Biochemist: The target is a LytTr DNA-binding domain from Eubacteriales: MKDEKYIPVICGKEAAKVKVSDVVMVMKDKRKLRIVTDKKEYDYYERMERVEPFLDSRFFCCLKGCYINMEKVVSMTDQMIYFDNGFKFGLGRQNFIRARQRYKLYLKKTEINEKKACNCKQNSI

The starting nanobody, numbered sequentially like the target, is: EVQLLESGGGLVQAGDSLRLSCAASGRIFILGSMGWFRQAPGKEREFVAAIRLGTDTTYYADSVKGRFTISRDNAKNTVYLQMNSLKPEDTAIYYCAADSLLRFDEPPKEKDVDYWGQGTQVTVSS

Predicted starting complex, target first:
């Protein structure tokens, strides 16, 4: 049930349901929470603890106060994370090494699931 | 490819106003920031103002706060810099800058800029 959850966002005059599968990144900066999606950003006063329960195993905490959706990542190179919506996000060296290792594990898990779904007649590439 | 086209520079007297424009082409939904840097003769290029495209959050260098206003037009993919109460110290080449970098709420740094305009000269005589 990867795309059934919604994050309720109430910011000023706007109230919205944000589909979790559309979320690229969630960032906490000082008192504001920023939710980045494929289409727009929501920037409002909220605690990360209110949003964290909606984030599933696709999300990875790449540094304090920042979650990325690994399903939206297309590559990680040169201390930069590239997302499929054209955004990019830079990490310090230590955090980047950790994030890339986690992404490699994510990619391996995705490969295994595809083989199981295909009745995998072929060996691993 | 993203291209940035600046306009609106010129020669004015101290106390006058100018409005710079920067139109972006090549990408309809540029994400990250757009803004302005300037370089006076013999000096390093310095930050002037920027707007974060996703939230419309604005940033200004201390030297221009209260005098300059940055704004944008999403439909035209254009950013404007309204420069009021111009001083001779504002004389510089003004460069439009754009990036697609997600960052915490902070002004863009020169090293993170992905696209630069050609620059437009602003000259303020006393």
């Amino acid at each position: 049930m990867k795309d059934e959850k919604y994050i309720p966002v109430i910011c000023g005059k706007e109230a919205a349901k944000v589909k979790v599968s559309d979320v690229v990144m969630v960032m906490k900066d000082k008192r504001k929470l920023r939710i980045v999606t494929d289409k727009k950003e929501y920037d409002y006063y909220e605690r990360m603890e209110r949003v964290e329960p909606f984030l599933d195993s696709r999300f990875f905490c790449c540094l304090k106060g920042c979650y990325i959706n690994m399903e939206k990542v297309v590559s990680m190179t040169d201390q930069m994370i590239y997302f499929d919506n054209g955004f990019k996000f830079g990490l310090g060296r230590q955090n980047f090494i950790r994030a890339r290792q986690r992404y490699k594990l994510y990619l391996k898990k995705t490969e295994i699931n595809e083989k199981k779904a295909c009745n995998c007649k072929q060996n691993s590439i | 490819e993203v291209q940035l086209l600046e306009s609106g520079g010129g020669l004015v007297q101290a106390g006058d106003s100018l409005r710079l424009s920067c139109a972006a082409s090549g990408r309809i939904f540029i994400l990250g920031s757009m803004g302005w840097f300037r370089q006076a003769p013999g000096k390093e290029r310095e930050f002037v103002a920027a707007i974060r495209l996703g939230t419309d959050t604005t940033y200004y260098a201390d030297s221009v706060k209260g005098r300059f206003t940055i704004s944008r037009d999403n439909a035209k993919n254009t950013v404007y810099l309204q420069m009021n109460s111009l001083k001779p110290e504002d004389t510089a080449i003004y460069y439009c800058a754009a990036d697609s970098l997600l960052r915490f709420d902070e002004p863009p740094k020169e090293k993170d800029v992905d696209y630069w305009g050609q620059g437009t000269q602003v000259t303020v005589s006393s």

Structural biologist: All structures and outcomes here come from computation, not from measurement.

Biochemist: The first mutant has methionine in place of the binder's Leu102, in CDR3. Is it a stronger binder than the parent sequence?

Structural biologist: The leucine nestles against the target's Met25, Val36, Phe83 and Phe87, and its backbone hydrogen-bonds to that of Lys88. The mutant is predicted to be weaker, so leucine stays. No reliable binding arrangement emerges, but a flexible methionine may fill this hydrophobic patch less snugly.

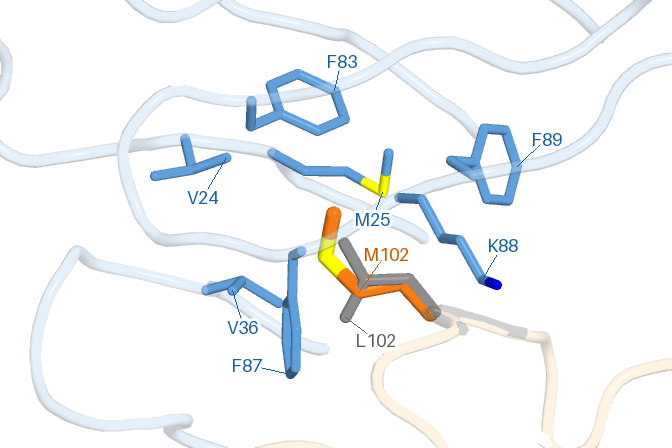
Methionine (orange) in place of Leu102 (gray), with target residues including Met25, Val36 and Phe87 in blue. Throughout, dashed lines are the polar contacts of just the one model drawn; the discussion ignores those that don't recur across predictions.

Biochemist: Should I prioritize arginine in place of Asp114 in CDR3?

Structural biologist: The aspartate forms a salt bridge with the target's Lys88. Deprioritize this swap, as predicted binding falls sharply. The mutant cannot be placed with confidence, plausibly because reversing the charge turns attraction to the lysine into repulsion.

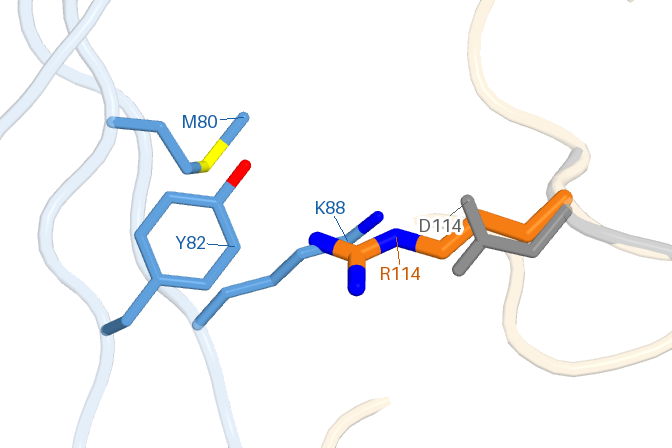
Arginine in place of Asp114, overlaid on the parent's pose near the target's Met80, Tyr82 and Lys88.

Biochemist: Will the target be bound less tightly with valine in place of CDR3's Phe104?

Structural biologist: That ring rests on the target's Met27 and Asp29. Yes, looser binding is predicted, and we keep phenylalanine. The new contacts are uncertain, though valine is probably too short to cover the same surface.

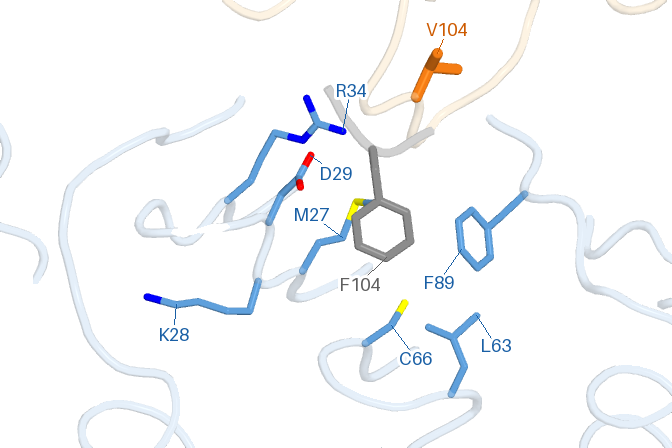
Valine in place of Phe104, overlaid on the parent's pose near the target's Met27 and Asp29.

Biochemist: In CDR2, Thr55 lies against the target's Asp43. Does asparagine in its place make a stronger binder?

Structural biologist: Yes, it is predicted to be stronger, and this mutant becomes the parent sequence. Asn55 hydrogen-bonds to Asp43. Its amide reaches farther than threonine's hydroxyl, which may let it meet the carboxylate at a better distance.

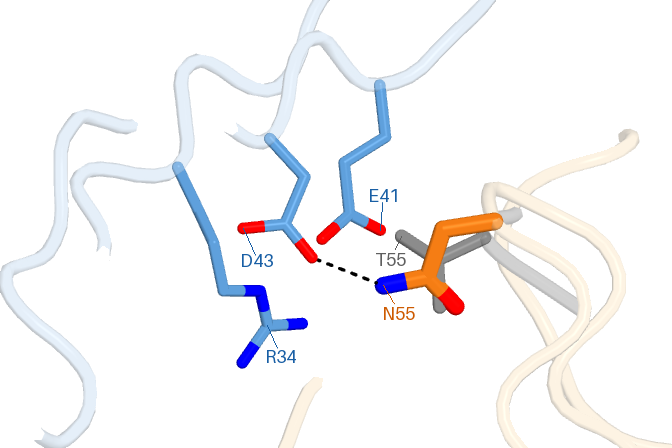
Asparagine in place of Thr55, with the target's Arg34, Glu41 and Asp43.

Biochemist: Is threonine in place of Arg52, also in CDR2, worth prioritizing?

Structural biologist: In this parent, the arginine makes a salt bridge to the target's Asp43 but sits near the like-charged Arg34. No, predicted binding falls, so arginine stays. Threonine makes no lasting contact, suggesting that the salt bridge is worth more than relief from the repulsion.

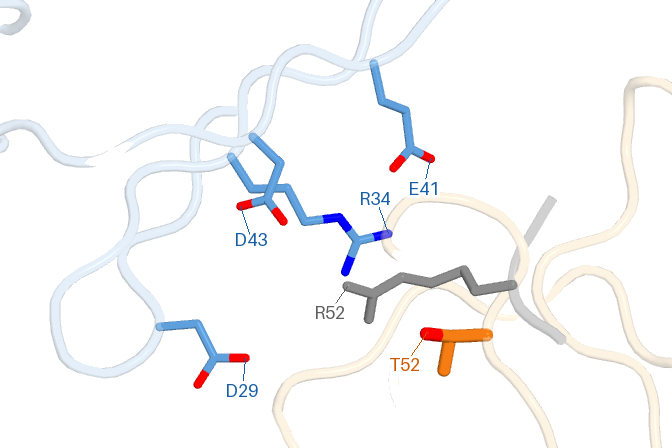
Threonine in place of Arg52, with the target's Arg34, Glu41 and Asp43.

Biochemist: The binder's Leu102 now touches the target's Met25, Val36, Phe87 and Phe89, still pairing backbones with Lys88. Will proline in its place loosen binding?

Structural biologist: Yes, the predicted loss is large, and the swap is dropped. There is no trustworthy model of this complex. Proline lacks an amide hydrogen and constrains the chain, so it probably disrupts the backbone pairing as well as the packing.

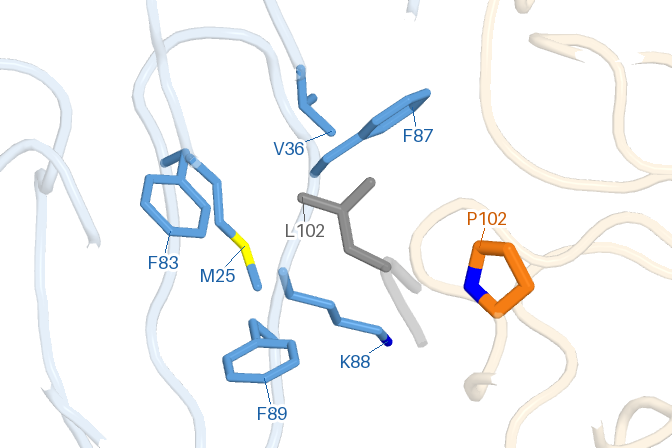
Proline in place of Leu102, overlaid on the parent's pose near the target's Met25, Phe87 and Lys88.

Biochemist: Does isoleucine in place of Leu31, in CDR1, bind more strongly than the parent sequence?

Structural biologist: Here the leucine leans on the target's Lys40. No, the two are predicted to be equivalent, so leucine remains. Isoleucine only grazes the target's Phe87, and moving the side chain's branch seems to matter little.

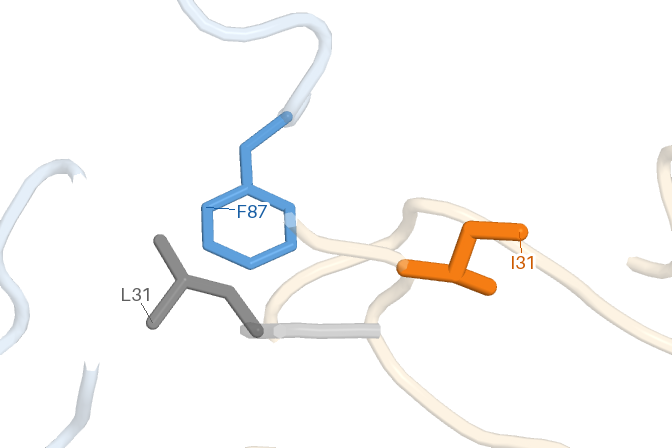
Isoleucine in place of Leu31 near the target's Phe87, with the parent overlaid on the new pose.

Biochemist: Should I prioritize asparagine in place of Ser100 in CDR3?

Structural biologist: The serine hydrogen-bonds to the backbone of the target's Gly86, while its own backbone pairs with that of Lys88. Yes, predicted binding rises, and Asn100 joins Asn55 in the parent sequence. It keeps the Lys88 pairing and settles against Gly86 and Phe87. That added packing apparently outweighs the lost hydrogen bond.

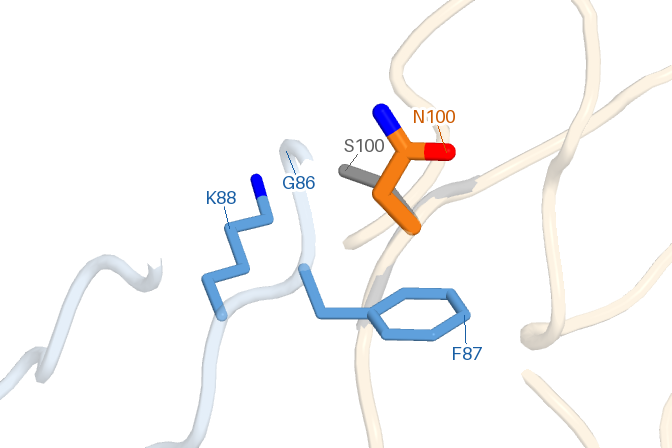
Asparagine in place of Ser100, with the target's Gly86, Phe87 and Lys88.

Biochemist: Will the target be held less tightly with phenylalanine in place of the binder's Leu102?

Structural biologist: Leucine currently contacts the target's Met25, Val36, Phe83 and Phe87. Yes, a looser hold is expected, so we retain it. Phenylalanine preserves the Lys88 backbone bond and reaches Met27, Arg34 and Phe89, but leaves Phe83. The binder's Asp105 also loses its salt bridge to the target's Lys30, so the bulky ring may be nudging the loop out of position.

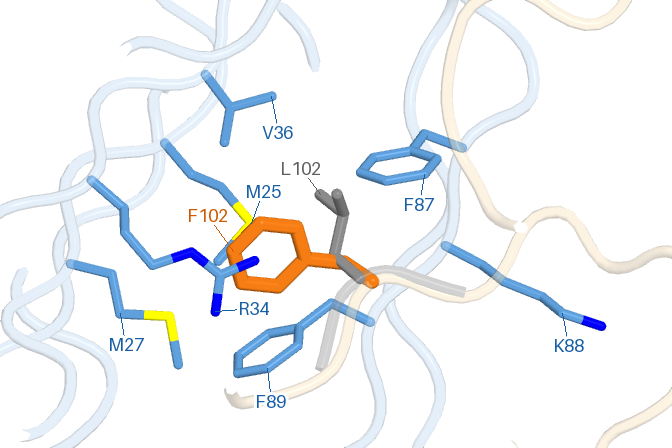
Phenylalanine in place of Leu102, with the target's Met25, Met27, Arg34, Val36 and Phe89.

Biochemist: The binder's Phe104 now covers the target's Met27, Asp29, Leu63 and Phe89. Is a mutant with leucine there stronger?

Structural biologist: No, it is modelled as weaker and is set aside. Leucine retains only the Met27 contact. Being hydrophobic seems insufficient here without the reach and flat face of a ring.

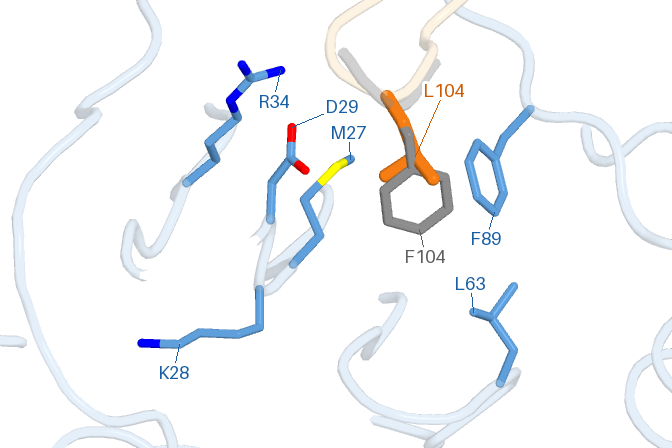
Leucine in place of Phe104, with the target's Met27, Asp29, Leu63 and Phe89.

Biochemist: Should serine in place of the binder's Leu31 be high on my list?

Structural biologist: In this parent, leucine just brushes the target's Phe87. There is no particular reason to favor the swap: predicted binding is about unchanged, and it is not carried forward. Serine hydrogen-bonds to the target's Glu41 and touches Phe87. The binder's Arg27 also gains a hydrogen bond to the target's Asn85 backbone, and its Ile30 meets the target's Lys39 and Lys40. The contacts don't explain why this brings no gain.

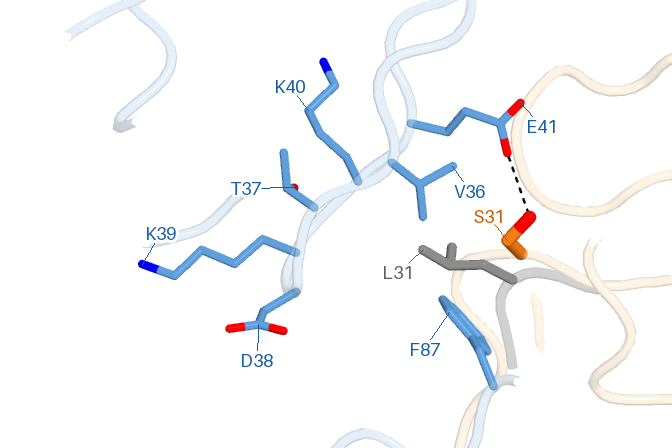
Serine in place of Leu31, with the target's Lys39, Lys40, Glu41 and Phe87.

Biochemist: Asn55 in CDR2 hydrogen-bonds to the target's Asp43. Will tryptophan in its place weaken the hold?

Structural biologist: Yes, by a wide margin in the predictions, so asparagine stays. Tryptophan lies against the target's Arg34 and Glu41 without bonding to Asp43. A large aromatic group is probably a poor substitute for a compact hydrogen-bond donor on this charged surface.

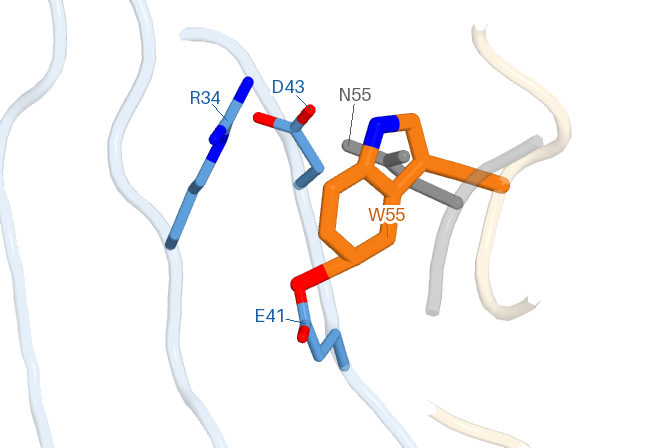
Tryptophan in place of Asn55, with the target's Arg34, Glu41 and Asp43.

Biochemist: Next door, Gly54 makes only glancing contact with the target's Glu41. Does isoleucine in its place give a stronger binder?

Structural biologist: No, computed binding is equivalent, and glycine is kept. The nanobody shifts, with Ile54 touching the target's Met27 and Arg34 and hydrogen-bonding through its backbone to Arg34. The binder's Arg27 picks up the target's Thr37, Asp38 and Lys39, and its Arg52 moves clear of Arg34. However, the binder's Asn55 loses Asp43 and its Leu102 loses Val36, so gains and losses may cancel.

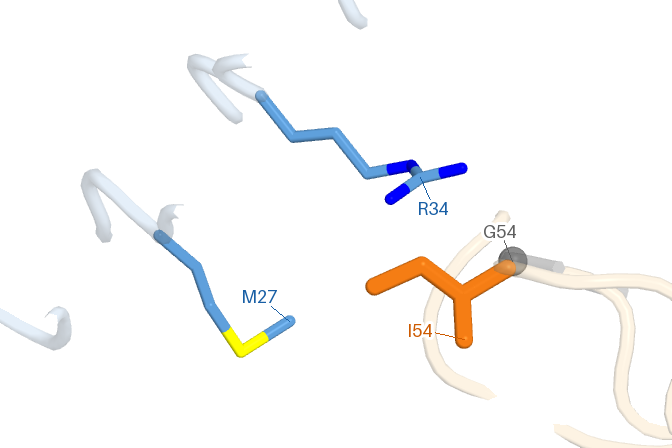
Isoleucine in place of Gly54 near the target's Met27 and Arg34, with the parent overlaid on the new pose.

Biochemist: Would you prioritize aspartate in place of the binder's Leu102, which sits against the target's Met25, Val36, Phe83 and Phe87?

Structural biologist: No, predicted binding drops steeply, and the parent sequence stands. No dependable pose is found. Burying a carboxylate among those nonpolar side chains would likely strip away its water with nothing to compensate.

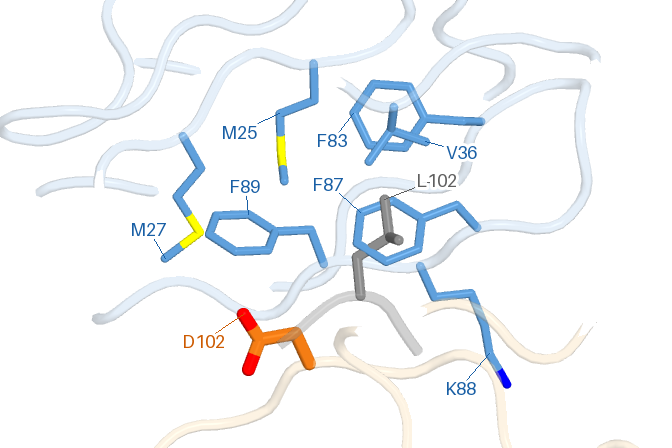
Aspartate in place of Leu102, with the target's Met25, Val36, Phe83 and Phe87.

Biochemist: Will binding be looser with threonine back in place of the binder's Asn55, the hydrogen-bond partner of the target's Asp43?

Structural biologist: Yes, it is predicted to be looser, so Asn55 remains. Threonine touches the target's Glu41 and Asp43 but lacks the hydrogen bond. That supports the idea that this bond is asparagine's advantage, with Asn100 present too.

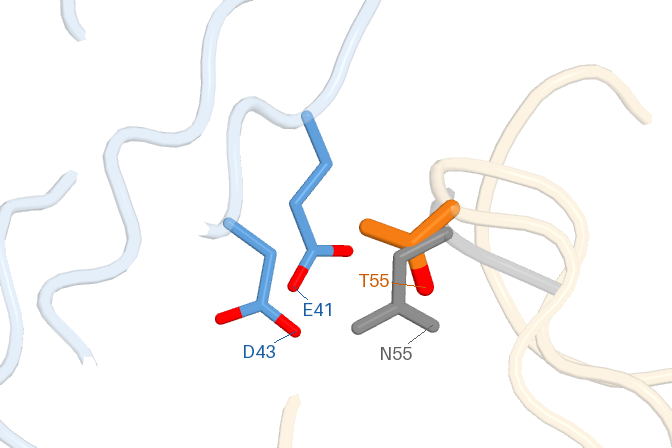
Threonine in place of Asn55, with the target's Glu41 and Asp43.

Biochemist: Is the mutant with tryptophan in place of the binder's Phe104 stronger than the parent sequence?

Structural biologist: Phenylalanine spans the target's Met27, Asp29, Leu63 and Phe89. No, the mutant is expected to be weaker and is not kept. Tryptophan reaches the same residues, but the salt bridge from the binder's Asp105 to the target's Lys30 disappears. The larger ring may fit only by displacing its neighbor.

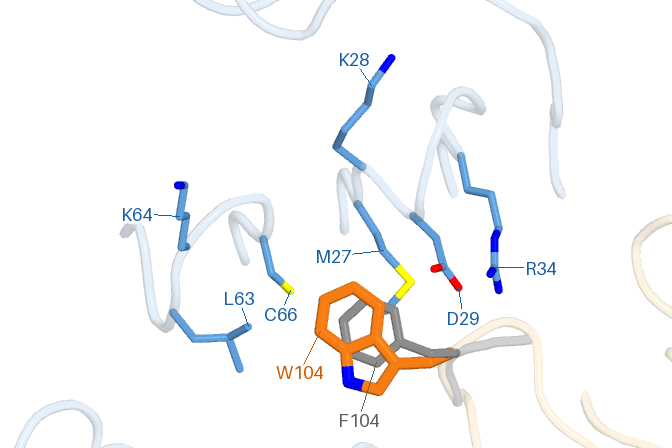
Tryptophan in place of Phe104, with the target's Met27, Asp29 and Leu63.

Biochemist: Should I prioritize alanine in place of Gly32 in CDR1?

Structural biologist: The glycine scarcely reaches the target's Phe87. Yes, predicted binding rises a great deal, and Ala32 enters the parent sequence. Alanine now presses against Phe87. Its methyl group probably fills a small gap beside the ring, and it may also make the loop less flexible.

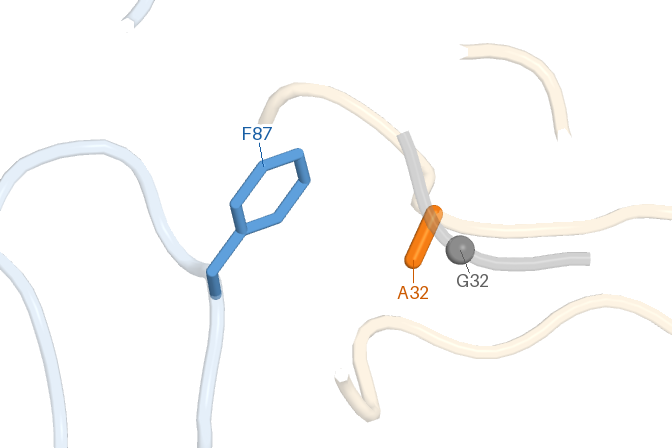
Alanine in place of Gly32, with the target's Phe87.

Biochemist: Will the target be bound less tightly with phenylalanine in place of the binder's Leu31, which only skims the target's Phe87?

Structural biologist: Yes, much less tightly in the predictions, so leucine stays. The ring reaches the target's Met27, Val36 and Phe87, and the nanobody moves. New contacts appear, including a backbone bond from the binder's Leu102 to the target's Gly90, but the binder's Ile30 and Ala32 both lose Phe87. The ring seems to gain its place at the expense of more useful packing.

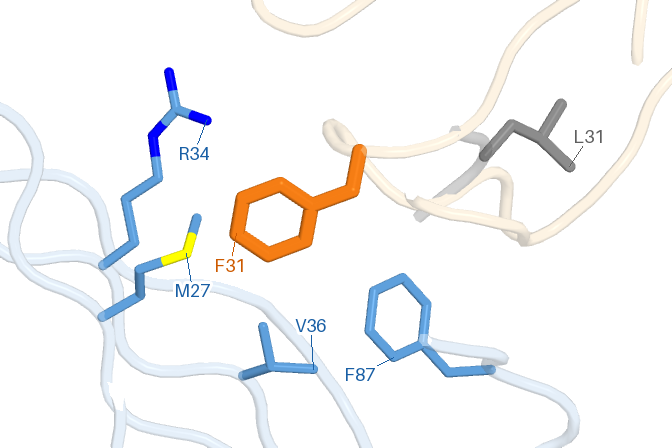
Phenylalanine in place of Leu31 near the target's Met27, Val36 and Phe87, with the parent overlaid on the new pose.

Biochemist: Which design comes out best overall?

Structural biologist: The one with alanine in place of Gly32, asparagine in place of Thr55 and asparagine in place of Ser100. It is predicted to bind far better than the start, with a confidently modelled interface: EVQLLESGGGLVQAGDSLRLSCAASGRIFILASMGWFRQAPGKEREFVAAIRLGNDTTYYADSVKGRFTISRDNAKNTVYLQMNSLKPEDTAIYYCAADNLLRFDEPPKEKDVDYWGQGTQVTVSS

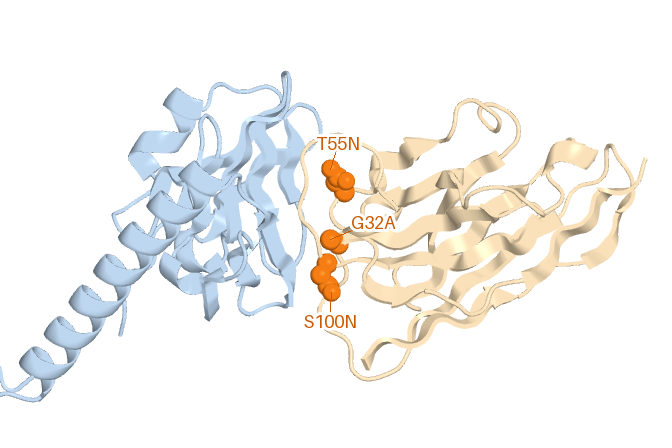
The final complex, with the target pale blue, the binder pale orange and the changed side chains as orange spheres.

Biochemist: So what does this target want from a binder?

Structural biologist: The predictions favor a CDR3 that pairs with the backbone of the target's Lys88 through positions 100 and 102, with asparagine preferred over serine at 100. They favor closely sized hydrophobic groups: Leu102 against the target's Met25, Val36 and Phe87, Phe104 across its Met27, Leu63 and Phe89, and CDR1's small Ala32 against Phe87.

Around that core, they favor complementary polar groups. The binder's Arg52 and Asn55 serve the target's acidic Glu41 and Asp43, while its Asp105 and Asp114 pair with the target's Lys30 and Lys88, respectively.

They disfavor proline or aspartate at binder position 102, arginine at 114 and bulky aromatics at 31 or 55 most of all, and even the hydrophobic replacements tried at 102 and 104 lose ground. Serine or isoleucine at 31 and isoleucine at 54 are tolerated without benefit. Overall, the predictions favor small refinements that leave the neighboring contacts intact.